# Reading the interface of a minibinder and a homing endonuclease

A leucine sits on a helical face of this target, between an arginine a turn before it and an alanine a turn after. The target is a LAGLIDADG homing endonuclease domain-containing protein from Chloroflexota, and the binder is a 69-residue, three-helix miniprotein. All structures and outcomes here are model predictions, so experiments might show something different.

Target sequence: MKHTHEDKPKTSGISDFDLGYIMGIIVGEGSFTGDWRNPCLQIKLHQRDLAVLEFLQNALGGKIYGPYHHGDRHYSMWILRGDELDQAVDLFVRHLPPSHRRSQFLAWLAKYAQWSERYADYLRPTNNPESIS

Starting binder: MSEEELFLEALRLAVEGVRLQREAAATSDKEERRRLKREARRVFKEMLRVLGMDGSPEYAKFIRELQGQ

A model of the two together, with the target as the first chain:
């Protein structure tokens, strides 16, 4: 009865509350971008909100850059790319709520799926929760 | 059509567009490859229209690049 699984995926440790908070941050602040064939997700926040970027880093990985000082503005950036981004895309496919950001995400995903079988696989309907089993 | 139904339709179009691009990349005949890329472009344009993004300059550039590259 008291049996703890130790074979959890890295992202399975995210509580439902934290997952919702992450999706809300991405909807509000996320930028799906990249260069050539290298997709990237980035978020800029004022330096006083560094703890939000640290939360994202602990939950999804990525790197924090800054603080940057430009005039009276002080901000830091969280940037997710590479394998950490590729793993997070599954969460975004499943959980991004209806929003203009979700539409931007789909177009961005379709773009990079041209050069990535992993991204093309994320477009497959088998990740749809309506699947019969 | 509901917002979710529109998104699912856009998802289907994205899958179709990517499939056409993959087939084009595997095709050695230049004329057939161009035809497949042109069809993929039409599918991606429809995807963007369904998403309400068909007026965006950045995605218009993306669509043109599919045609030429």
């Amino acid at each position: 009865m008291k049996h703890t699984h130790e074979d959890k995926p890295k992202t399975s440790g995210i509580s439902d509350f934290d997952l919702g908070y992450i999706m809300g941050i991405i909807v509000g602040e996320g930028s799906f971008t990249g260069d050539w064939r290298n997709p990237c997700l980035q978020i800029k926040l004022h330096q006083r909100d560094l703890a939000v970027l640290e939360f994202l880093q602990n939950a999804l990985g990525g790197k924090i850059y800054g603080p940057y000082h430009h005039g009276d503005r002080h901000y830091s950036m969280w940037i997710l790319r590479g394998d950490e981004l590729d793993q997070a895309v599954d969460l975004f496919v499943r959980h991004l709520p209806p929003s203009h950001r979700r539409s931007q995400f789909l177009a961005w995903l379709a773009k990079y799926a041209q050069w990535s079988e992993r991204y093309a696989d994320y477009l497959r309907p088998t990740n749809n929760p309506e699947s019969i089993s | 059509m509901s917002e979710e139904e529109l998104f699912l339709e856009a998802l289907r179009l994205a899958v179709e567009g990517v499939r056409l691009q993959r087939e084009a990349a595997a095709t050695s005949d230049k004329e057939e490859r161009r035809r497949l890329k042109r069809e993929a472009r039409r599918v991606f344009k429809e995807m963007l229209r369904v998403l309400g993004m068909d007026g965006s300059p950045e995605y218009a550039k993306f669509i043109r690049e599919l045609q030429g590259q």

That leucine is the target's Leu106. Below, residues numbered above 69 belong to the target, and the rest belong to the binder unless stated otherwise. Each round applies swaps to the incumbent, the best design so far, and compares the variant with it.

## Round 1: Val18Phe/Leu51His

What is the predicted effect of Val18Phe/Leu51His on binding? Decline, and a steep one.

Val18, on helix 1, rests against Ala113 and Leu123, while Leu51, on helix 2, covers Ser103 and Leu106. The variant has no reliable placement on the target. Phenylalanine may be too bulky, or histidine too polar, for the spot it inherits.

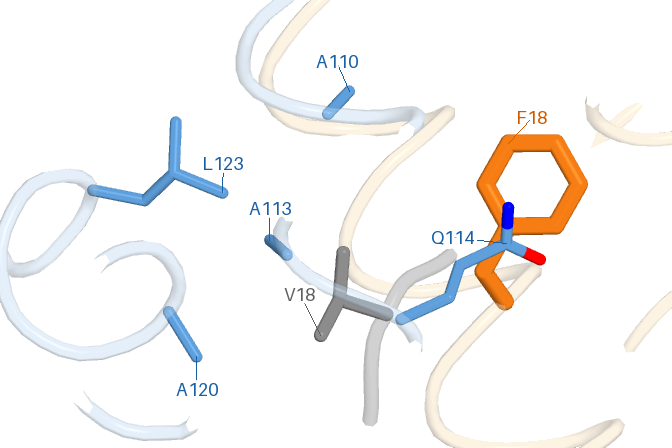
Val18Phe overlaid on the earlier pose near Ala110, Ala113 and Leu123, with the old side chain gray, the new one orange and target residues blue. These views use one predicted model apiece and draw its polar contacts as dashes; the text counts only contacts that most of the models share.

## Round 2: Leu11Phe/Leu51Arg

What does Leu11Phe/Leu51Arg do to the modelled interaction? It loosens it greatly.

Leu11, on helix 1, and Leu51 both touch Leu106 in the incumbent, and the variant finds no convincing pose. Leucines fit together well, and a rigid ring or a positive charge could spoil that fit.

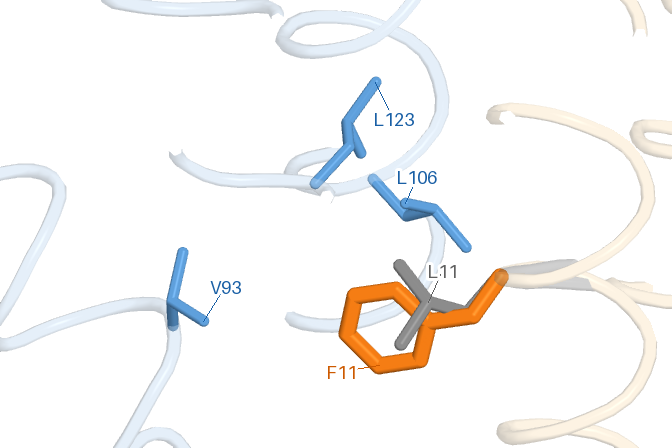
Leu11Phe overlaid on the earlier pose, with Val93, Leu106 and Leu123.

## Round 3: Leu51Glu/Tyr59His

Does Leu51Glu/Tyr59His undermine the incumbent's predicted binding? Yes, severely.

Tyr59, in the loop before helix 3, lies against Ala107. Both swaps put more polar groups against nonpolar surface, and the binder's position becomes uncertain. Burying glutamate beside Leu106 would probably be costly, since it must give up water.

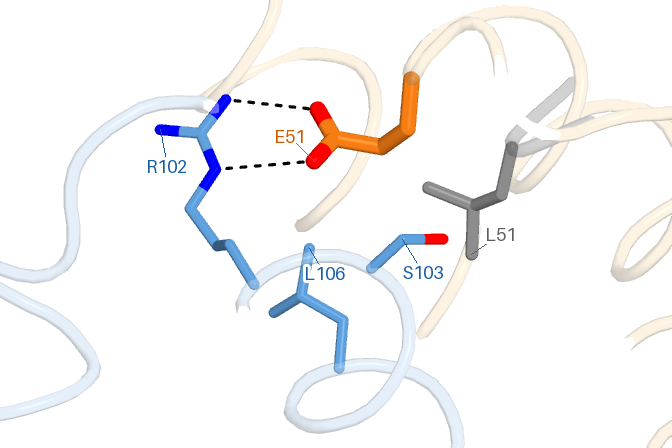
Leu51Glu beside Arg102, Ser103 and Leu106.

## Round 4: Ala10Leu/Met47Ile

With Ala10Leu/Met47Ile, does the binder hold on any differently? Yes, it is predicted to lose much of its hold.

Ala10, on helix 1, only grazes Leu106, while Met47, on helix 2, spans Ala107 and Ala110. No dependable pose remains, although both replacements are hydrophobic. Shape may be the trouble: leucine needs more room than alanine, and branched isoleucine lacks methionine's flexible reach.

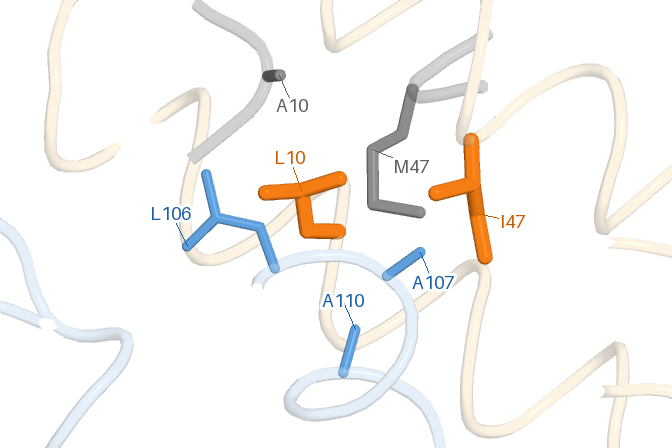
Met47Ile and Ala10Leu near Leu106, Ala107 and Ala110.

## Round 5: Phe44Leu/Phe62Ile

Would you expect Phe44Leu/Phe62Ile to loosen the hold? No, the computed hold is about the same, and the incumbent stays.

On helix 2, Phe44 brushes Ala110 and Gln114, whereas leucine brushes only Ala110. On helix 3, Phe62 leans on Lys111 and Gln114, but isoleucine makes no lasting contact. Gains elsewhere may compensate: Val15 meets Pro125, Arg22 meets Ala120, and Glu65 forms a salt bridge with Lys111.

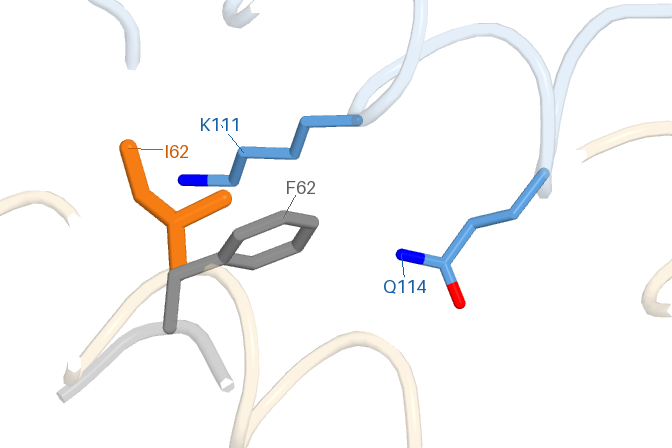
Phe62Ile with Lys111 and Gln114.

## Round 6: Ala14Met/Phe44Tyr

Which word sums up the predicted effect of Ala14Met/Phe44Tyr? Deterioration, by a wide margin.

Ala14, on helix 1, sits just within reach of Leu106, Ala110 and Leu123. The variant cannot be placed with confidence. Methionine may overfill that space, or tyrosine's hydroxyl may lack a partner near Ala110.

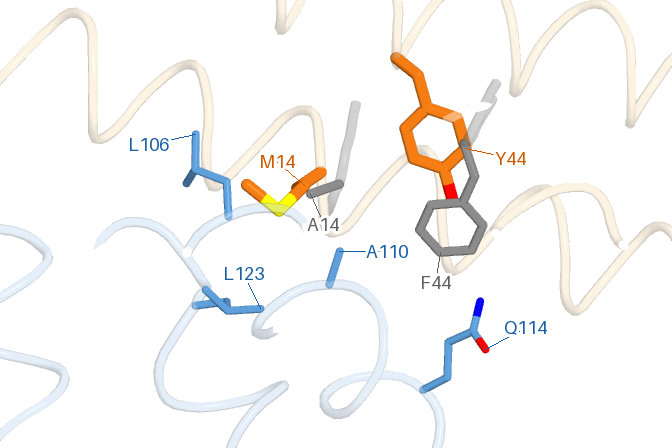
Ala14Met and Phe44Tyr among Leu106, Ala110, Gln114 and Leu123.

## Round 7: Leu11Ile/Leu48Lys

What happens to the computed interaction with Leu11Ile/Leu48Lys? It becomes far looser.

Leu11 touches Leu106, and Leu48, on helix 2, skims Ala107. The variant settles into no clear pose. Isoleucine branches closer to the backbone than leucine, while lysine brings charge to a nonpolar spot; either could be responsible.

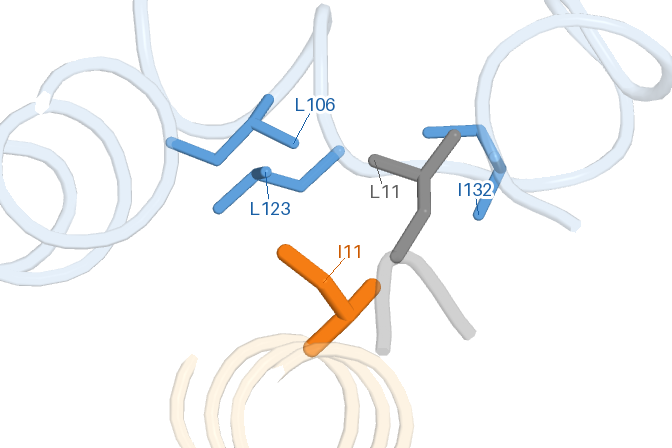
Leu11Ile with Leu106, Leu123 and Ile132.

## Round 8: Leu51Arg/Tyr59His

Does Leu51Arg/Tyr59His undercut what the incumbent does well? Yes, predicted binding falls sharply.

With no trustworthy pose, the contacts these positions make with Ser103, Leu106 and Ala107 are no longer evident. Histidine, glutamate and arginine at 51 all accompany large losses. That suggests a need for a nonpolar side chain, though none is tested alone.

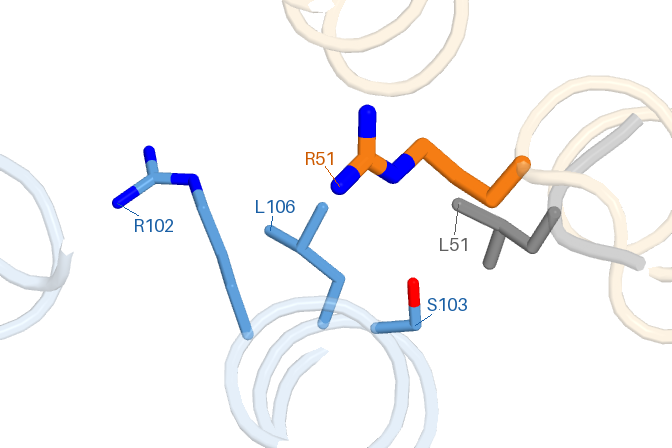
Leu51Arg beside Arg102, Ser103 and Leu106.

## Round 9: Phe7Gln/Gln21Glu

Does Phe7Gln/Gln21Glu change how the binder holds on? Yes, its modelled hold weakens.

On helix 1, Phe7 covers Arg102 and Leu106. Glutamine instead hydrogen-bonds to Arg102, and Glu4 loses its salt bridge to that arginine. Farther along the helix, Glu21 touches Gln114 as Gln21 does, and Val15 gains Arg124. The hydrogen bond seems poor payment for the lost ring and ion pair.

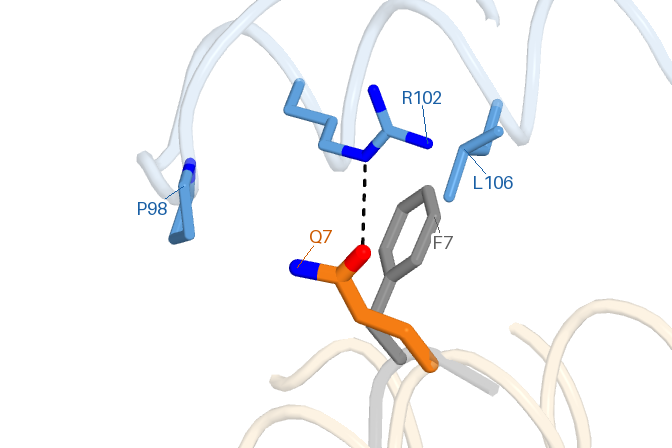
Phe7Gln with Pro98, Arg102 and Leu106.

## Round 10: Ala14Lys/Leu66Tyr

Should we expect Ala14Lys/Leu66Tyr to loosen the grip? Yes, the predicted grip is much looser.

Ala14 faces the nonpolar patch around Leu106, and Leu66, on helix 3, just reaches Gln114. No credible pose emerges. Lysine, like methionine before it, may be too long for position 14, although the tyrosine could also contribute.

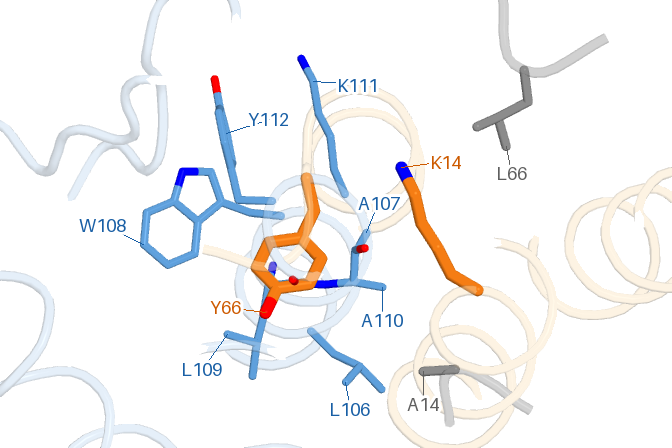
Leu66Tyr and Ala14Lys overlaid on the earlier pose, with target residues Leu106 through Tyr112.

## Round 11: Gln21Leu/Tyr59Phe

What does Gln21Leu/Tyr59Phe mean for predicted binding? Improvement.

Leu21 keeps the contact with Gln114. Phe59 still rests on Ala107 and now also reaches Trp108. Dropping the hydroxyl plausibly lets the ring nestle against this nonpolar surface, though the leucine may share the credit. Both swaps carry forward into the new incumbent.

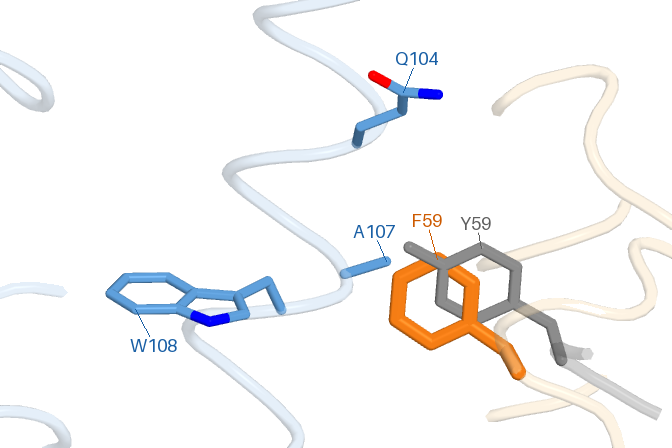
Tyr59Phe with Gln104, Ala107 and Trp108.

## Round 12: Glu3Ala/Gly17Thr

How does Glu3Ala/Gly17Thr affect the modelled interaction? It loosens it drastically.

Neither helix 1 position has a persistent target contact in the incumbent, yet the variant has no reliable pose. The contacts do not explain this result.

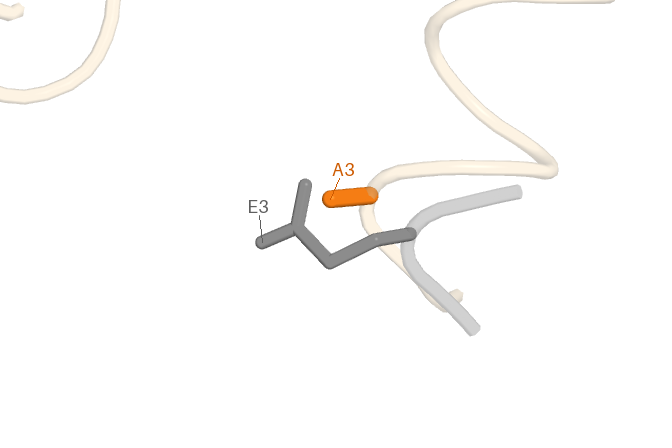
Glu3Ala overlaid on the earlier pose, with no target residue near enough to draw.

## Round 13: Phe7Leu/Glu58Asp

Does Phe7Leu/Glu58Asp erode the incumbent's predicted binding? Yes, heavily.

Phe7 lies across Arg102 and Leu106, and Glu58, in the loop, hydrogen-bonds to Gln104. The variant's placement is uncertain. Leucine lacks the flat ring, and aspartate is a carbon shorter than glutamate, so both may fall short of their partners.

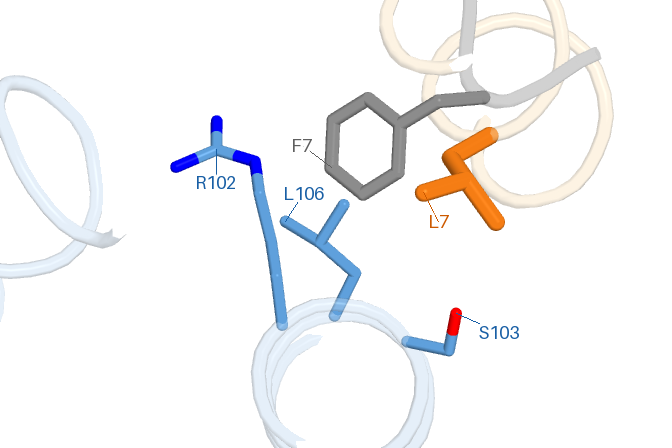
Phe7Leu near Arg102, Ser103 and Leu106.

## Round 14: Glu4Lys/Leu11Ala

Does the binder hold on differently with Glu4Lys/Leu11Ala? Yes, it is predicted to hold far less well.

On helix 1, lysine cannot replace Glu4's salt bridge with the positive Arg102, and it finds no stable partner. Ala11 only grazes Leu106 and Leu123, which Leu11 covers in the incumbent. Val18 also loses Ala110, and Arg22 comes near the like-charged Arg124. Lost charge pairing and thinner packing probably both matter.

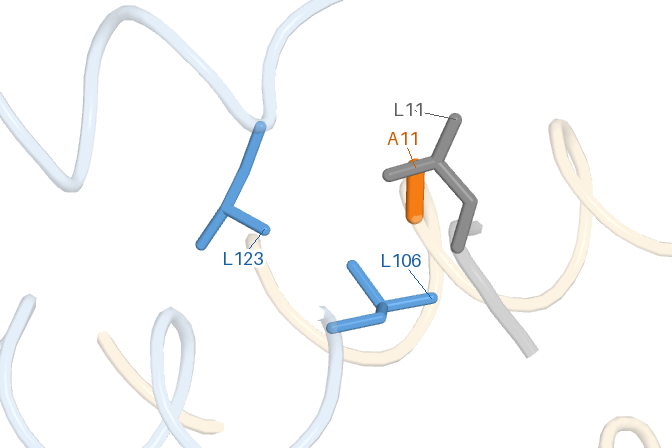
Leu11Ala with Leu106 and Leu123.

## Round 15: Arg22Lys/Glu58His

Would you expect Arg22Lys/Glu58His to slacken the hold? Yes, the computed hold is weaker.

Arg22, on helix 1, lies against Glu117, forms a salt bridge with it and hydrogen-bonds to the backbone of Ala113. Lysine keeps only the salt bridge, perhaps because it lacks arginine's broad, branched tip. His58 gives up the bond to Gln104 and merely brushes the target's Phe32.

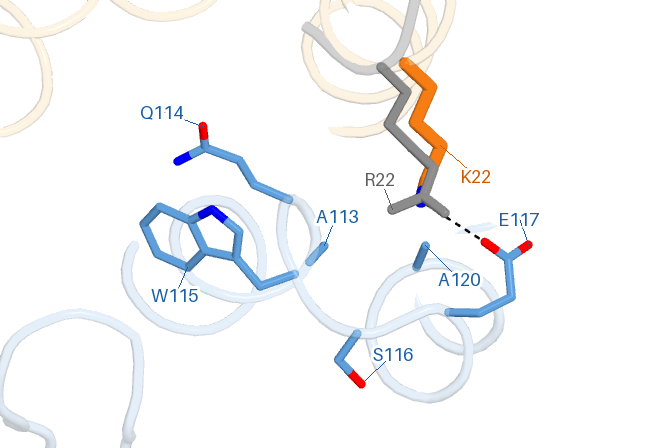
Arg22Lys with Ala113, Gln114, Glu117 and Ala120.

## Round 16: Phe59Tyr/Phe62Leu

What verdict describes the predicted effect of Phe59Tyr/Phe62Leu? Decline, and a large one.

Restored to tyrosine, position 59 loses Ala107 and Trp108 and keeps no regular target contact. Leu62 hardly reaches Lys111, on which Phe62 rests. Since round 5 tolerates losing the ring at 62, suspicion falls more on the hydroxyl, but the swaps are not separated.

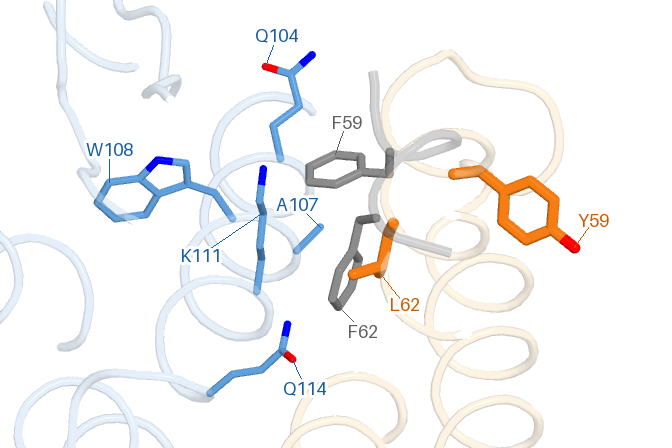
Phe59Tyr and Phe62Leu with Ala107, Trp108, Lys111 and Gln114.

## Round 17: Phe7Trp/Gly17Thr

What does Phe7Trp/Gly17Thr do to the predicted interaction? It tightens it.

Trp7 keeps Arg102 and Leu106 and extends to Ile132, in a target loop. Leu11 trades Leu123 for Ile132 and Ser133, and Ala14 settles against Leu106. The larger ring plausibly helps draw that loop into the interface. Thr17 has no sustained target contact, though it could matter indirectly; evidently it is not always harmful, despite round 12. This variant becomes the incumbent, with both swaps kept.

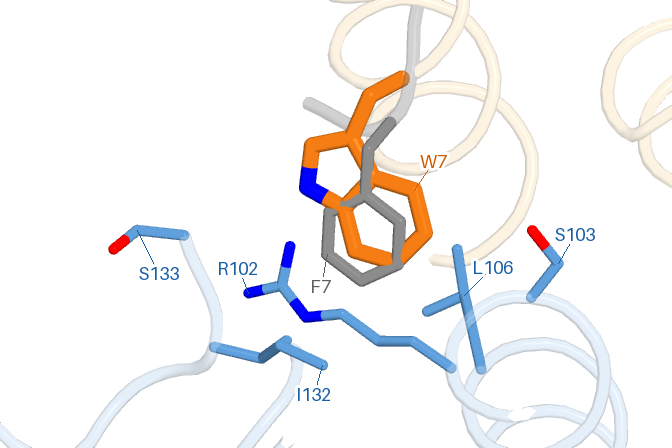
Phe7Trp with Arg102, Leu106, Ile132 and Ser133.

## Round 18: Leu11Met/Arg22Trp

Does Leu11Met/Arg22Trp undermine what the incumbent achieves? Yes, predicted binding drops steeply.

The binder shifts on the target. Met11 touches Leu106 and Leu123 but leaves Ile132 and Ser133. Trp22 hydrogen-bonds to the backbones of Ala113 and Gln114 and lies against Gln114, Glu117 and Ala120, but cannot form arginine's salt bridge. Trp7 loses Ile132, Val15 loses Pro125 and Phe59 loses Lys111, losses that appear to outweigh the new contacts.

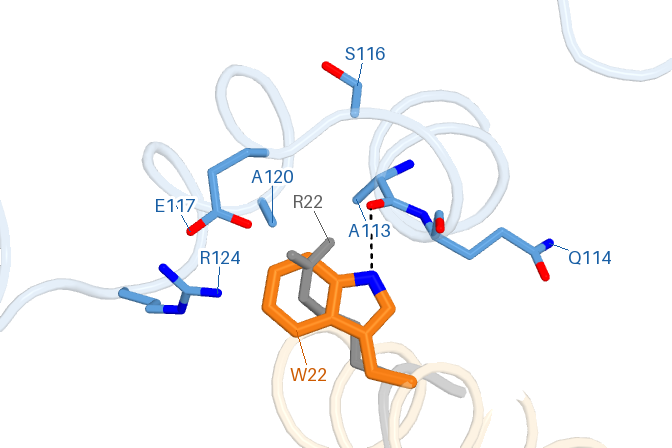
Arg22Trp with Ala113, Gln114, Glu117, Ala120 and Arg124.

## What this target wants

The best design is the round 17 variant, carrying Phe7Trp/Gly17Thr/Gln21Leu/Tyr59Phe. It is predicted to bind far better than the start, with a confidently modelled interface.

Final binder: MSEEELWLEALRLAVETVRLLREAAATSDKEERRRLKREARRVFKEMLRVLGMDGSPEFAKFIRELQGQ

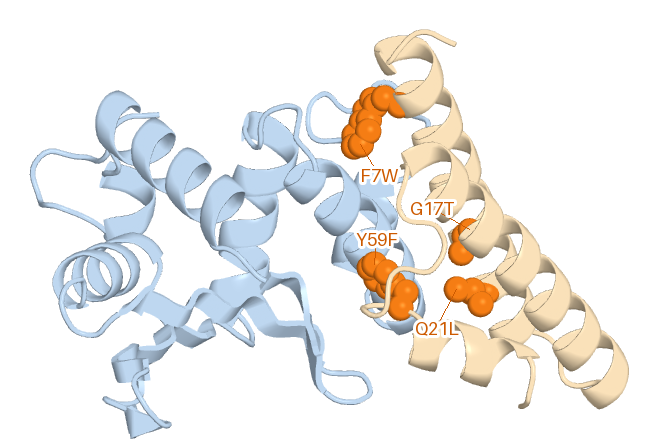
The whole final complex, with the target pale blue, the binder pale orange and side chains that differ from the start as orange spheres.

Because every swap comes with a partner, lessons about single positions are inferences. The predictions favor a close nonpolar fit around Leu106: a large aromatic at 7 that also reaches Ile132, leucines at 11 and 51, and a small alanine at 14. Valines at 15 and 18 cover Leu123, Pro125, Ala110 and Ala113, while Met47 spans Ala107 and Ala110. Phenylalanine is favored at 59, against Ala107 and Trp108, and leucine suits 21, beside Gln114. The rings at 44 and 62 appear more negotiable.

Around that core, the predictions favor arginine at 22 for Glu117 and the Ala113 backbone, glutamate at 58 for Gln104, and avoiding a positive charge at 4, near Arg102. They disfavor charged or polar groups in the nonpolar patch, extra bulk at 10, 14 or 18, and smaller side chains at 7 or 11.